# Shaping a nanobody against a YdhG-like protein

The starting design is a 118-residue nanobody that sits against a mostly helical face of its target, a bacterial YdhG-like domain-containing protein. All structures and outcomes here come from computation, not from experiment.

Target: MSDVKTKKNNQSPLDFINTVAHTTRKEDSLYLLELMETVTGKKPVMWGDSIVGYDEYEMVYASGRKAHWPMVGFSPRKQNLSIYIMPGFSIIDDLLPVLGKHKTSKACLYINKLADVDLDILKQIIERAITYMRAKY

Starting nanobody: QVQLVESGGGLVRPGGSLRLSCAASGSISSFYYMGWYRQAPGKQRELVARIYRRGVTDYADSVKGRFTISRDNAKNAVYLQMNSLKPEDTAVYYCNAVLDYSGSNEYWGQGTQVTVSS

Folding the sequences together gives this model.
């Protein structure tokens, strides 16, 4: 996930995506913008400098401190697209083998380009993530 | 300013098919999305299907698997292929276009009647 200072802000997600220099990654990000809007029914909101997030939930730490996080989202990075699957990967174990080229770490699914993956499978992954998060929070 | 012109509505038997067309007039090269809503008498207008600029589609659960939305970018036109029509699909179908990401530039057609009856 992100660092401790990742917070919602008023920066435009479209303006941010338009700053992405890598042509394919920019176009893939614009596709993800549309896809996540359709799956979540929500408009995107920027979190920190580089995360496009959809919906939000509150986490309460053992200290009693509260923080807010997006339920799903993505970030175009220098070398890939990071897709945030907040429930983790156990809920999509059956989908990952048929997704196509990817890597995983913690709550992040890393994809170099959307042409490497099956877009219907990716949609199902995002659908499961948002459904799980909305039922839990 | 954008004008949306629907065509293809009509009367059809249950199980039949219709193809709706919506063409945008004016000098708009692309839209954020275009789609179809419908309104039956006494009911609220509801989303049927929409297609985004990059081809992402969204369908109401009640039409999924039976209806297909498509777009011709050169003509700024959207089509709704409606198969396996049921009496409950009877409604006025409205074309809708949203020109930009903000959603504030939204346009509606006049509507076309679809009637599914024996």
């Amino acid at each position: 996930m992100s660092d401790v200072k990742t917070k919602k802000n008023n920066q435009s997600p479209l303006d941010f995506i338009n700053t992405v220099a890598h042509t394919t990654r920019k176009e893939d990000s614009l596709y993800l913008l549309e896809l996540m809007e359709t799956v979540t029914g929500k408009k995107p909101v920027m979190w920190g400098d580089s995360i496009v997030g959809y919906d939000e939930y509150e986490m309460v730490y053992a200290s009693g401190r509260k923080a807010h996080w997006p339920m799903v989202g993505f970030s175009p990075r220098k070398q890939n697209l990071s897709i945030y699957i907040m429930p983790g990967f156990s809920i999509i174990d059956d989908l990952l083998p048929v997704l196509g080229k990817h890597k995983t770490s913690k709550a992040c699914l890393y994809i170099n380009k959307l042409a490497d993956v099956d877009l219907d499978i990716l949609k199902q992954i995002i659908e499961r993530a948002i459904t799980y998060m909305r039922a839990k929070y | 300013q954008v004008q949306l012109v629907e065509s293809g509505g009509g009367l059809v038997r249950p199980g039949g098919s219709l193809r709706l067309s919506c063409a945008a007039s004016g000098s708009i090269s692309s839209f954020y999305y275009m789609g179809w809503y419908r309104q039956a008498p006494g009911k609220q207008r509801e989303l049927v299907a929409r297609i985004y600029r990059r081809g992402v589609t969204d369908y109401a659960d009640s039409v999924k698997g039976r209806f297909t939305i498509s777009r011709d970018n050169a003509k700024n036109a959207v089509y709704l292929q409606m198969n396996s029509l049921k009496p409950e699909d009877t409604a006025v179908y409205y074309c809708n276009a949203v020109l930009d990401y903000s959603g504030s530039n939204e346009y509606w057609g006049q509507g076309t009647q679809v009637t599914v009856s024996s």

Numbering runs sequentially along each chain, without an antibody scheme.

CDR2 supplies most of the contact. Its Tyr52, Arg54, Val56 and Asp58 cover the target's helical stretch from Glu27 to Thr38. Tyr32 in CDR1 hydrogen-bonds to target Glu37, while Tyr101 in CDR3 rests on target Leu14, Leu33 and Pro44.

Each round alters the reference, meaning the best design so far, and is compared with it.

## 1. What does D58E do in CDR2?

Predicted binding is sharply reduced. Asp58 rests against target Thr38, but the glutamate variant has no reliable pose. The charge is the same, so the extra length may be the problem.

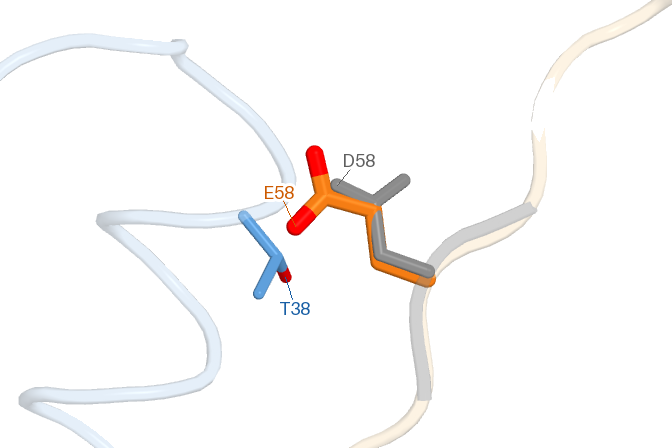
D58E beside target Thr38, with the old side chain gray, the new one orange and target residues blue. The close-ups each come from a single predicted structure, whose polar contacts are dashed; the text follows the consensus of the predictions, so the two can differ.

## 2. How does Y52F/Y101I fare?

The pair underperforms badly in silico and cannot be placed with confidence. It removes the hydroxyl that Tyr52 offers target Glu37 and the ring that Tyr101 lays on the target's hydrophobic patch. This round cannot separate the two effects.

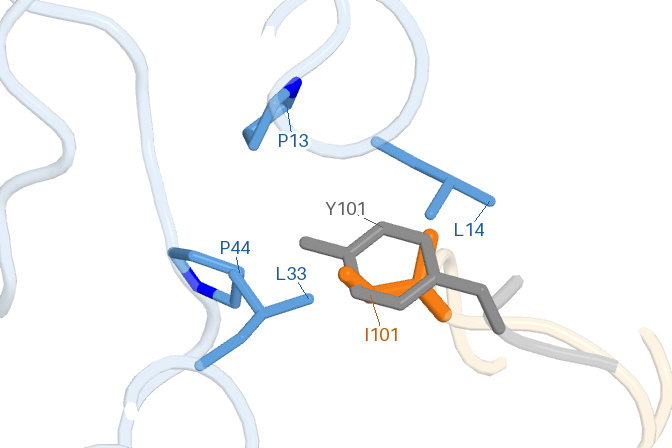
Y101I with target Pro13, Leu14, Leu33 and Pro44.

## 3. What follows from Y32N in CDR1?

Predicted binding drops steeply, and the pose becomes uncertain. Tyr32 hydrogen-bonds to target Glu37. Asparagine can also donate hydrogen bonds, but is probably too short to reach.

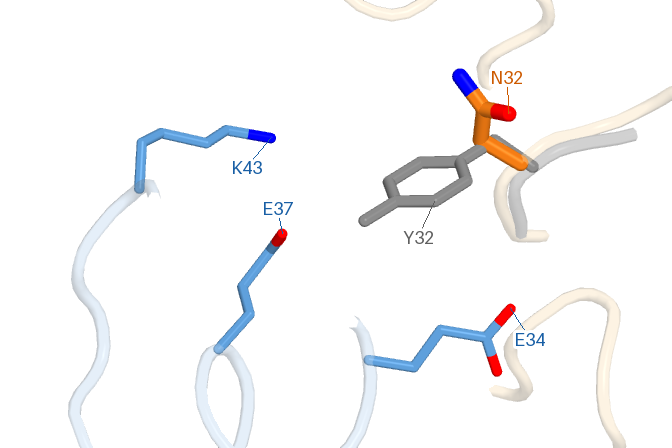
Y32N overlaid on the reference pose, near target Glu34, Glu37 and Lys43.

## 4. What about Y32N/R54Y?

This variant underperforms in silico. Besides shortening residue 32, it removes the charge behind Arg54's salt bridges to target Glu27 and Glu34. With no dependable pose, contacts cannot explain why the loss is milder than for Y32N alone.

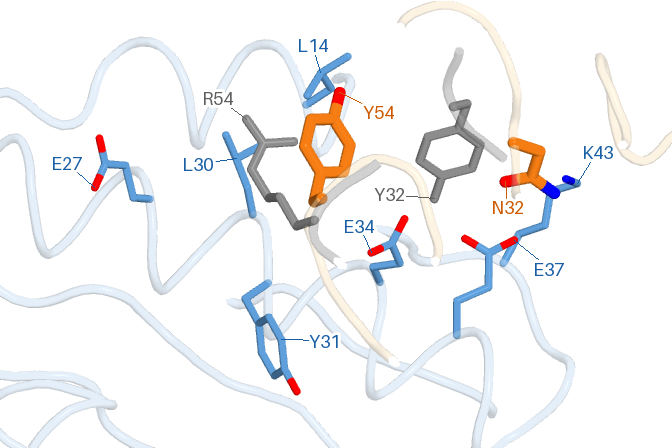
Y32N/R54Y with target Glu27, Leu30, Tyr31, Glu34 and Glu37.

## 5. How does T57I/S102T compare?

Predicted binding is improved, and this becomes the reference. Thr57 in CDR2 grazed target Thr38 and Lys123, whereas Ile57 grazes only Lys123. In CDR3, Thr102 brushes target Lys43, where serine had no lasting contact.

The clearer gains lie elsewhere. Binder Tyr32 now leans on target Glu34, and binder Tyr101 gains a hydrogen bond to target Ser12 and a backbone one with Lys43. Either change, or both, may help settle the loops.

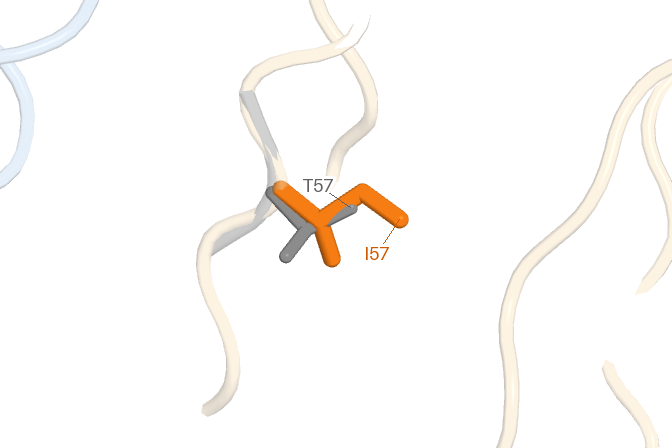
T57I, with no target residue near enough to draw.

## 6. What happens with V56F?

Modelled binding is greatly reduced, with no trustworthy pose. Val56 nestles among target Tyr31, Glu34, Leu35 and Thr38. Phenylalanine is also hydrophobic, but probably too bulky for that space.

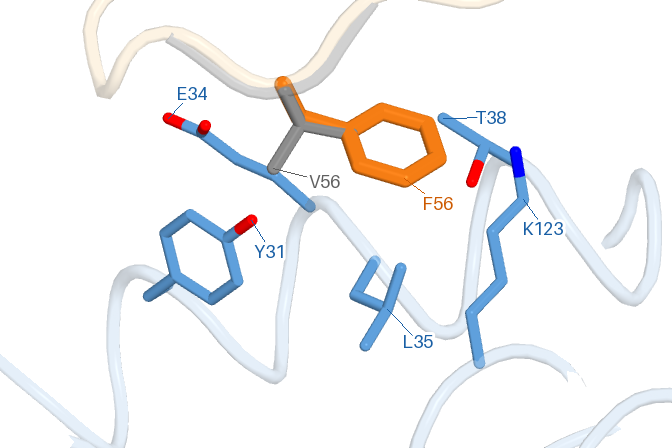
V56F overlaid on the reference pose, among target Tyr31, Glu34, Leu35 and Thr38.

## 7. Where does Y52D/G55Y lead?

It underperforms by a wide margin in silico and has no clear placement. Aspartate replaces a ring lying on target Glu34, Glu37 and Thr38, inviting charge repulsion. Tyrosine adds bulk where Gly55 only skimmed target Glu34. Either could be responsible.

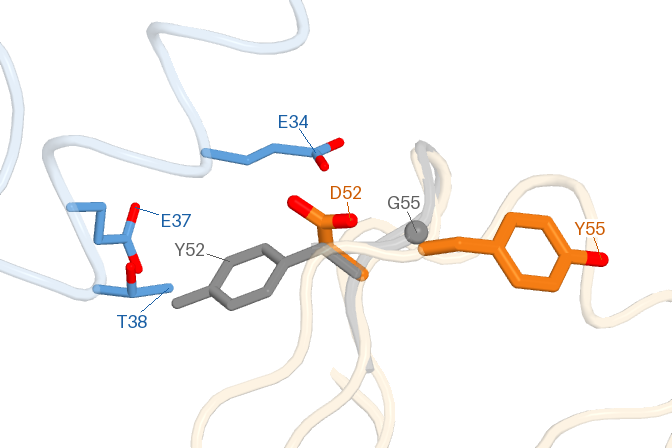
Y52D/G55Y overlaid on the reference pose, by target Glu34, Glu37 and Thr38.

## 8. What is the effect of I57G?

Predicted binding falls heavily, and the pose is in doubt. Ile57's faint contact with target Lys123 hardly explains this. Threonine and isoleucine both branch near the backbone, so they may restrain CDR2 in a way glycine cannot.

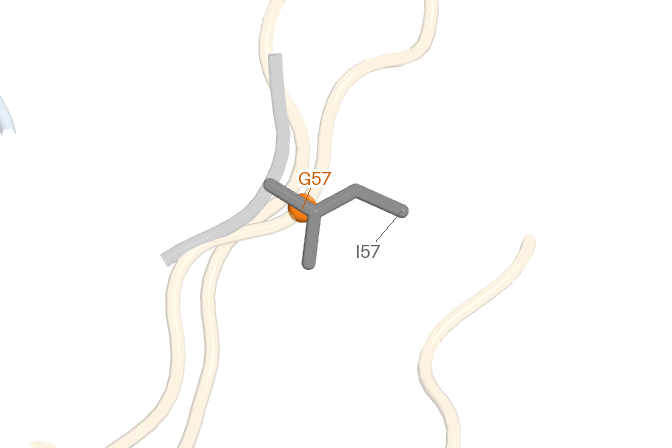
I57G overlaid on the reference pose, with no target residue within drawing range.

## 9. How does R54W perform?

It falls far behind in silico, without a convincing pose. Arg54 pairs with target Glu27, lies along Leu30, Tyr31 and Glu34, and makes a backbone hydrogen bond with Glu34. Tryptophan offers packing surface, but lacks the charge and flexibility that seem to suit this spot.

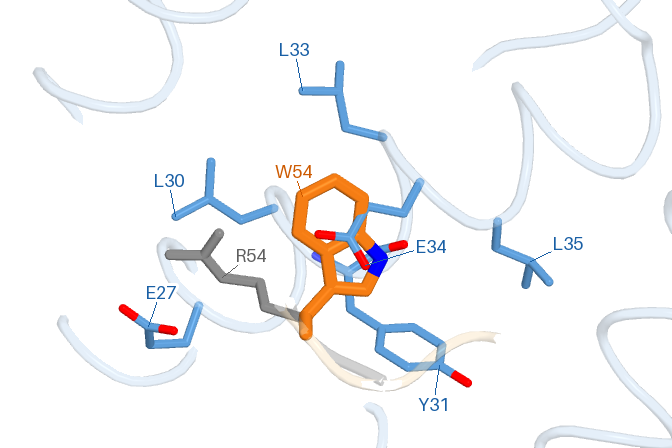
R54W overlaid on the reference pose, near target Glu27, Leu30, Tyr31 and Glu34.

## 10. And R54N?

Predicted binding is strongly reduced, and no firm pose emerges. Asparagine is short and neutral, so it cannot reproduce the salt bridge to target Glu27. Since both large and small replacements lose, arginine's combination of reach and charge probably matters.

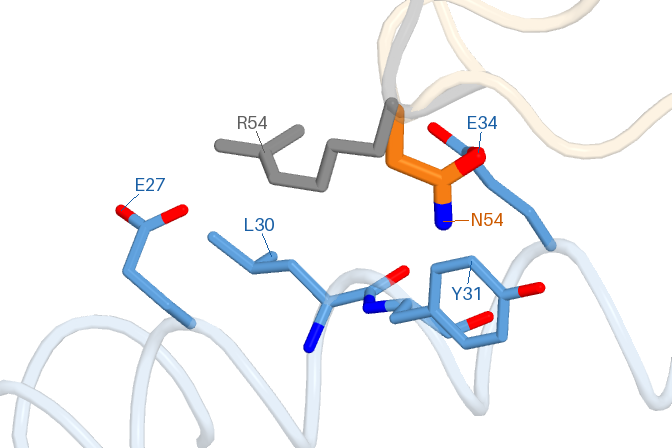
R54N overlaid on the reference pose, near target Glu27, Leu30, Tyr31 and Glu34.

## 11. What does Y52F do alone?

It outperforms the reference in silico and replaces it. The ring stays on target Glu34, Glu37 and Thr38. Its hydrogen bond to Glu37 disappears, and binder Arg50 forms a salt bridge with that glutamate instead. Removing the hydroxyl apparently makes way for a charged partner.

This points to Y101I as the likely liability in round 2, although the reference has changed since then.

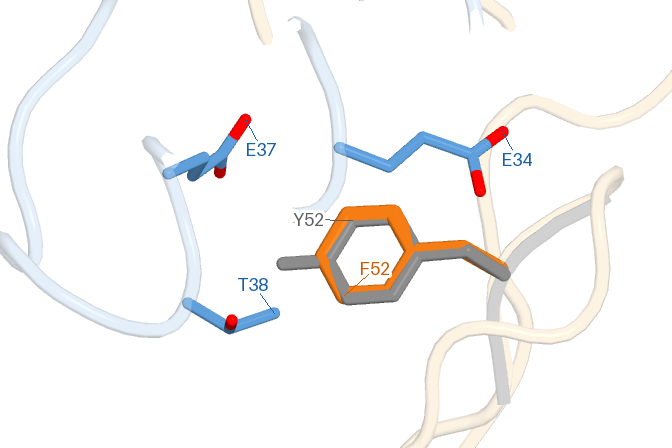
Y52F against target Glu34, Glu37 and Thr38.

## 12. What comes of F52K/G103R?

Expected binding is much reduced, and the placement is unreliable. Lysine might complement the target's glutamates, but it gives up Phe52's flat packing surface. In CDR3, arginine adds positive charge where Gly103 grazed target Lys43. Their separate effects are unknown.

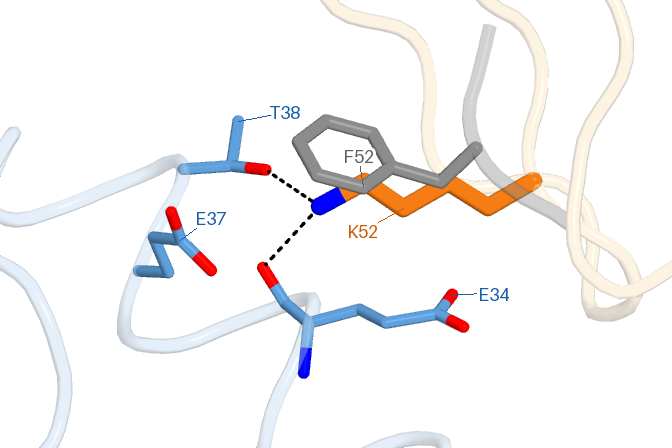
F52K with target Glu34, Glu37 and Thr38.

## 13. How does R50K/V56H turn out?

The pair underperforms severely in silico, leaving no credible pose. Lysine keeps the charge but may miss the geometry of Arg50's salt bridge to target Glu37. Histidine puts a polar ring in Val56's snug site by target Tyr31 and Leu35. Either may contribute.

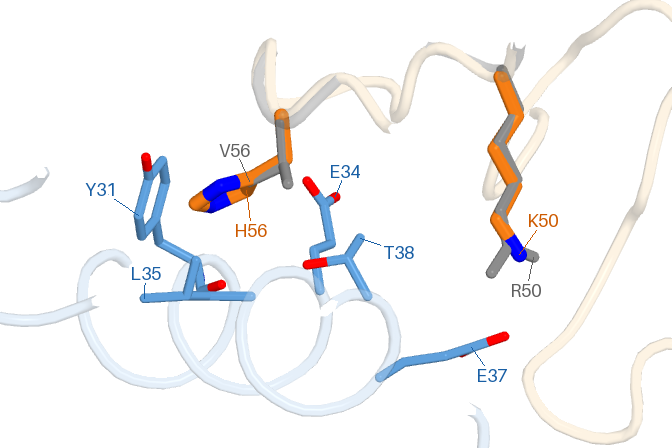
R50K/V56H overlaid on the reference pose, near target Tyr31, Leu35, Glu37 and Thr38.

## 14. What does Y32W/S104E bring?

Predicted binding is improved, making this the reference. Like tyrosine, Trp32 hydrogen-bonds to target Glu37, but its packing shifts from Glu34 and Glu37 to Leu33 and Glu34. The broader ring plausibly suits that leucine. In CDR3, neither serine nor glutamate at 104 holds a target contact, though this round cannot assign the credit.

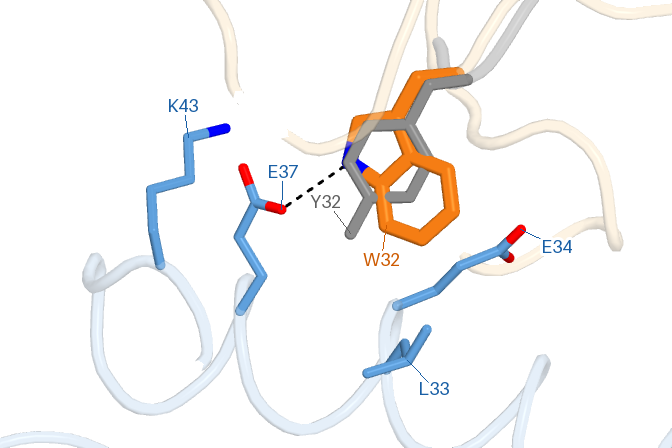
Y32W with target Leu33, Glu34, Glu37 and Lys43.

## 15. What results from G103Q?

Modelled binding is reduced. Where glycine merely brushed target Lys43, Gln103 presses against it and hydrogen-bonds to target Glu37. Binder Thr102 also gains a backbone hydrogen bond with Lys43. However, binder Tyr101 loses its own, and binder Arg54 loses its packing on target Tyr31. The new contacts seem to cost more than they add.

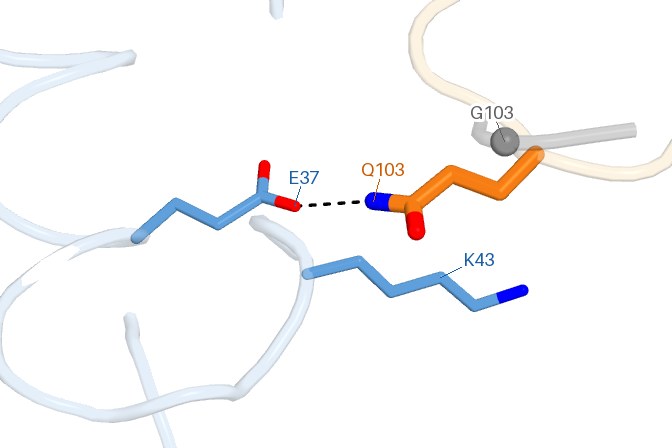
G103Q with target Glu37 and Lys43.

## 16. How does W32F/F52R measure up?

It trails far behind in silico, with no assured pose. Phe32 cannot donate tryptophan's hydrogen bond to target Glu37. Arg52 removes the ring from target Glu34, Glu37 and Thr38. Both are plausible causes.

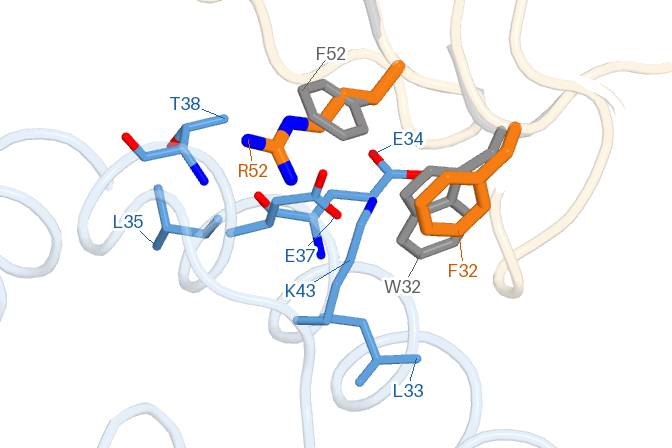
W32F/F52R overlaid on the reference pose, near target Leu33, Glu34, Glu37 and Thr38.

## 17. What happens with W32Y/F52Y?

Predicted binding is reduced. Both restored tyrosines hydrogen-bond to target Glu37, but residue 32 trades packing on target Leu33 for Glu37, and binder Arg50 loses its salt bridge. This fits the idea that Tyr52 competes with Arg50. Glu104 remains, so it is evidently not enough to preserve the advantage.

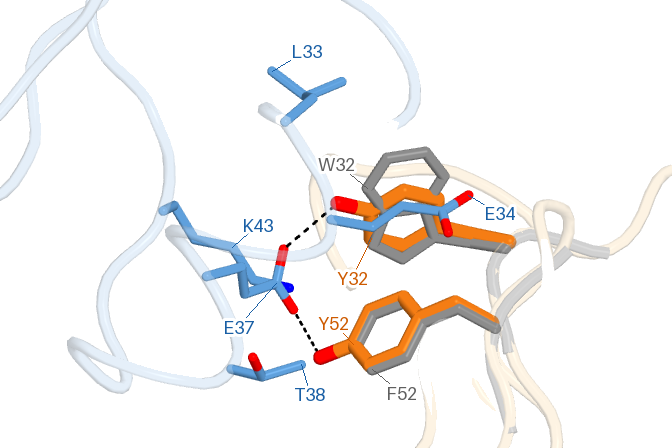
W32Y/F52Y with target Leu33, Glu34, Glu37 and Thr38.

## What this target wants

The best design comes from round 14 and carries Y32W/Y52F/T57I/S102T/S104E. It far outperforms the start in silico, with a confidently modelled interface.

Final nanobody: QVQLVESGGGLVRPGGSLRLSCAASGSISSFWYMGWYRQAPGKQRELVARIFRRGVIDYADSVKGRFTISRDNAKNAVYLQMNSLKPEDTAVYYCNAVLDYTGENEYWGQGTQVTVSS

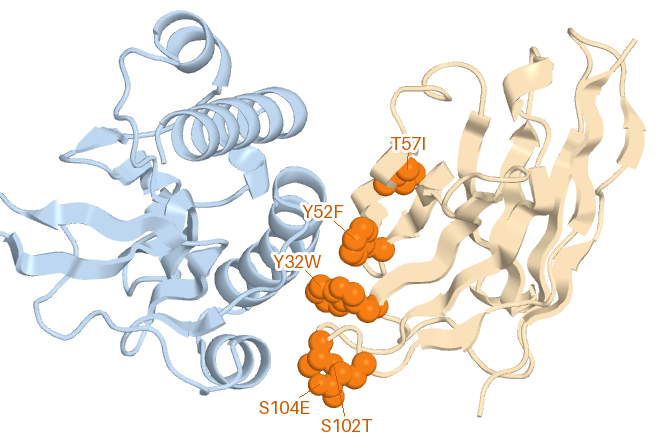
The final complex, with the target pale blue, the binder pale orange and side chains that differ from the start as orange spheres.

The predictions favor long, positive side chains facing the target's glutamates: Arg54 for Glu27 and Arg50 for Glu37. Binder Arg53 and Arg54 also make backbone hydrogen bonds with target Glu34.

Aromatic rings supply much of the packing. Position 32 appears to need a large ring that donates a hydrogen bond, as tryptophan does, while 52 does best with hydroxyl-free phenylalanine. Tyr101 covers target Pro13, Leu14 and Pro44 and hydrogen-bonds to Ser12 and Lys43.

Elsewhere the predictions favor compact Val56 and Asp58, a branched residue at 57 and glycine at 103. They argue against adding bulk at 56, 58 or 103, replacing Arg54, or removing the rings, and against assuming that an extra hydrogen bond makes a better design.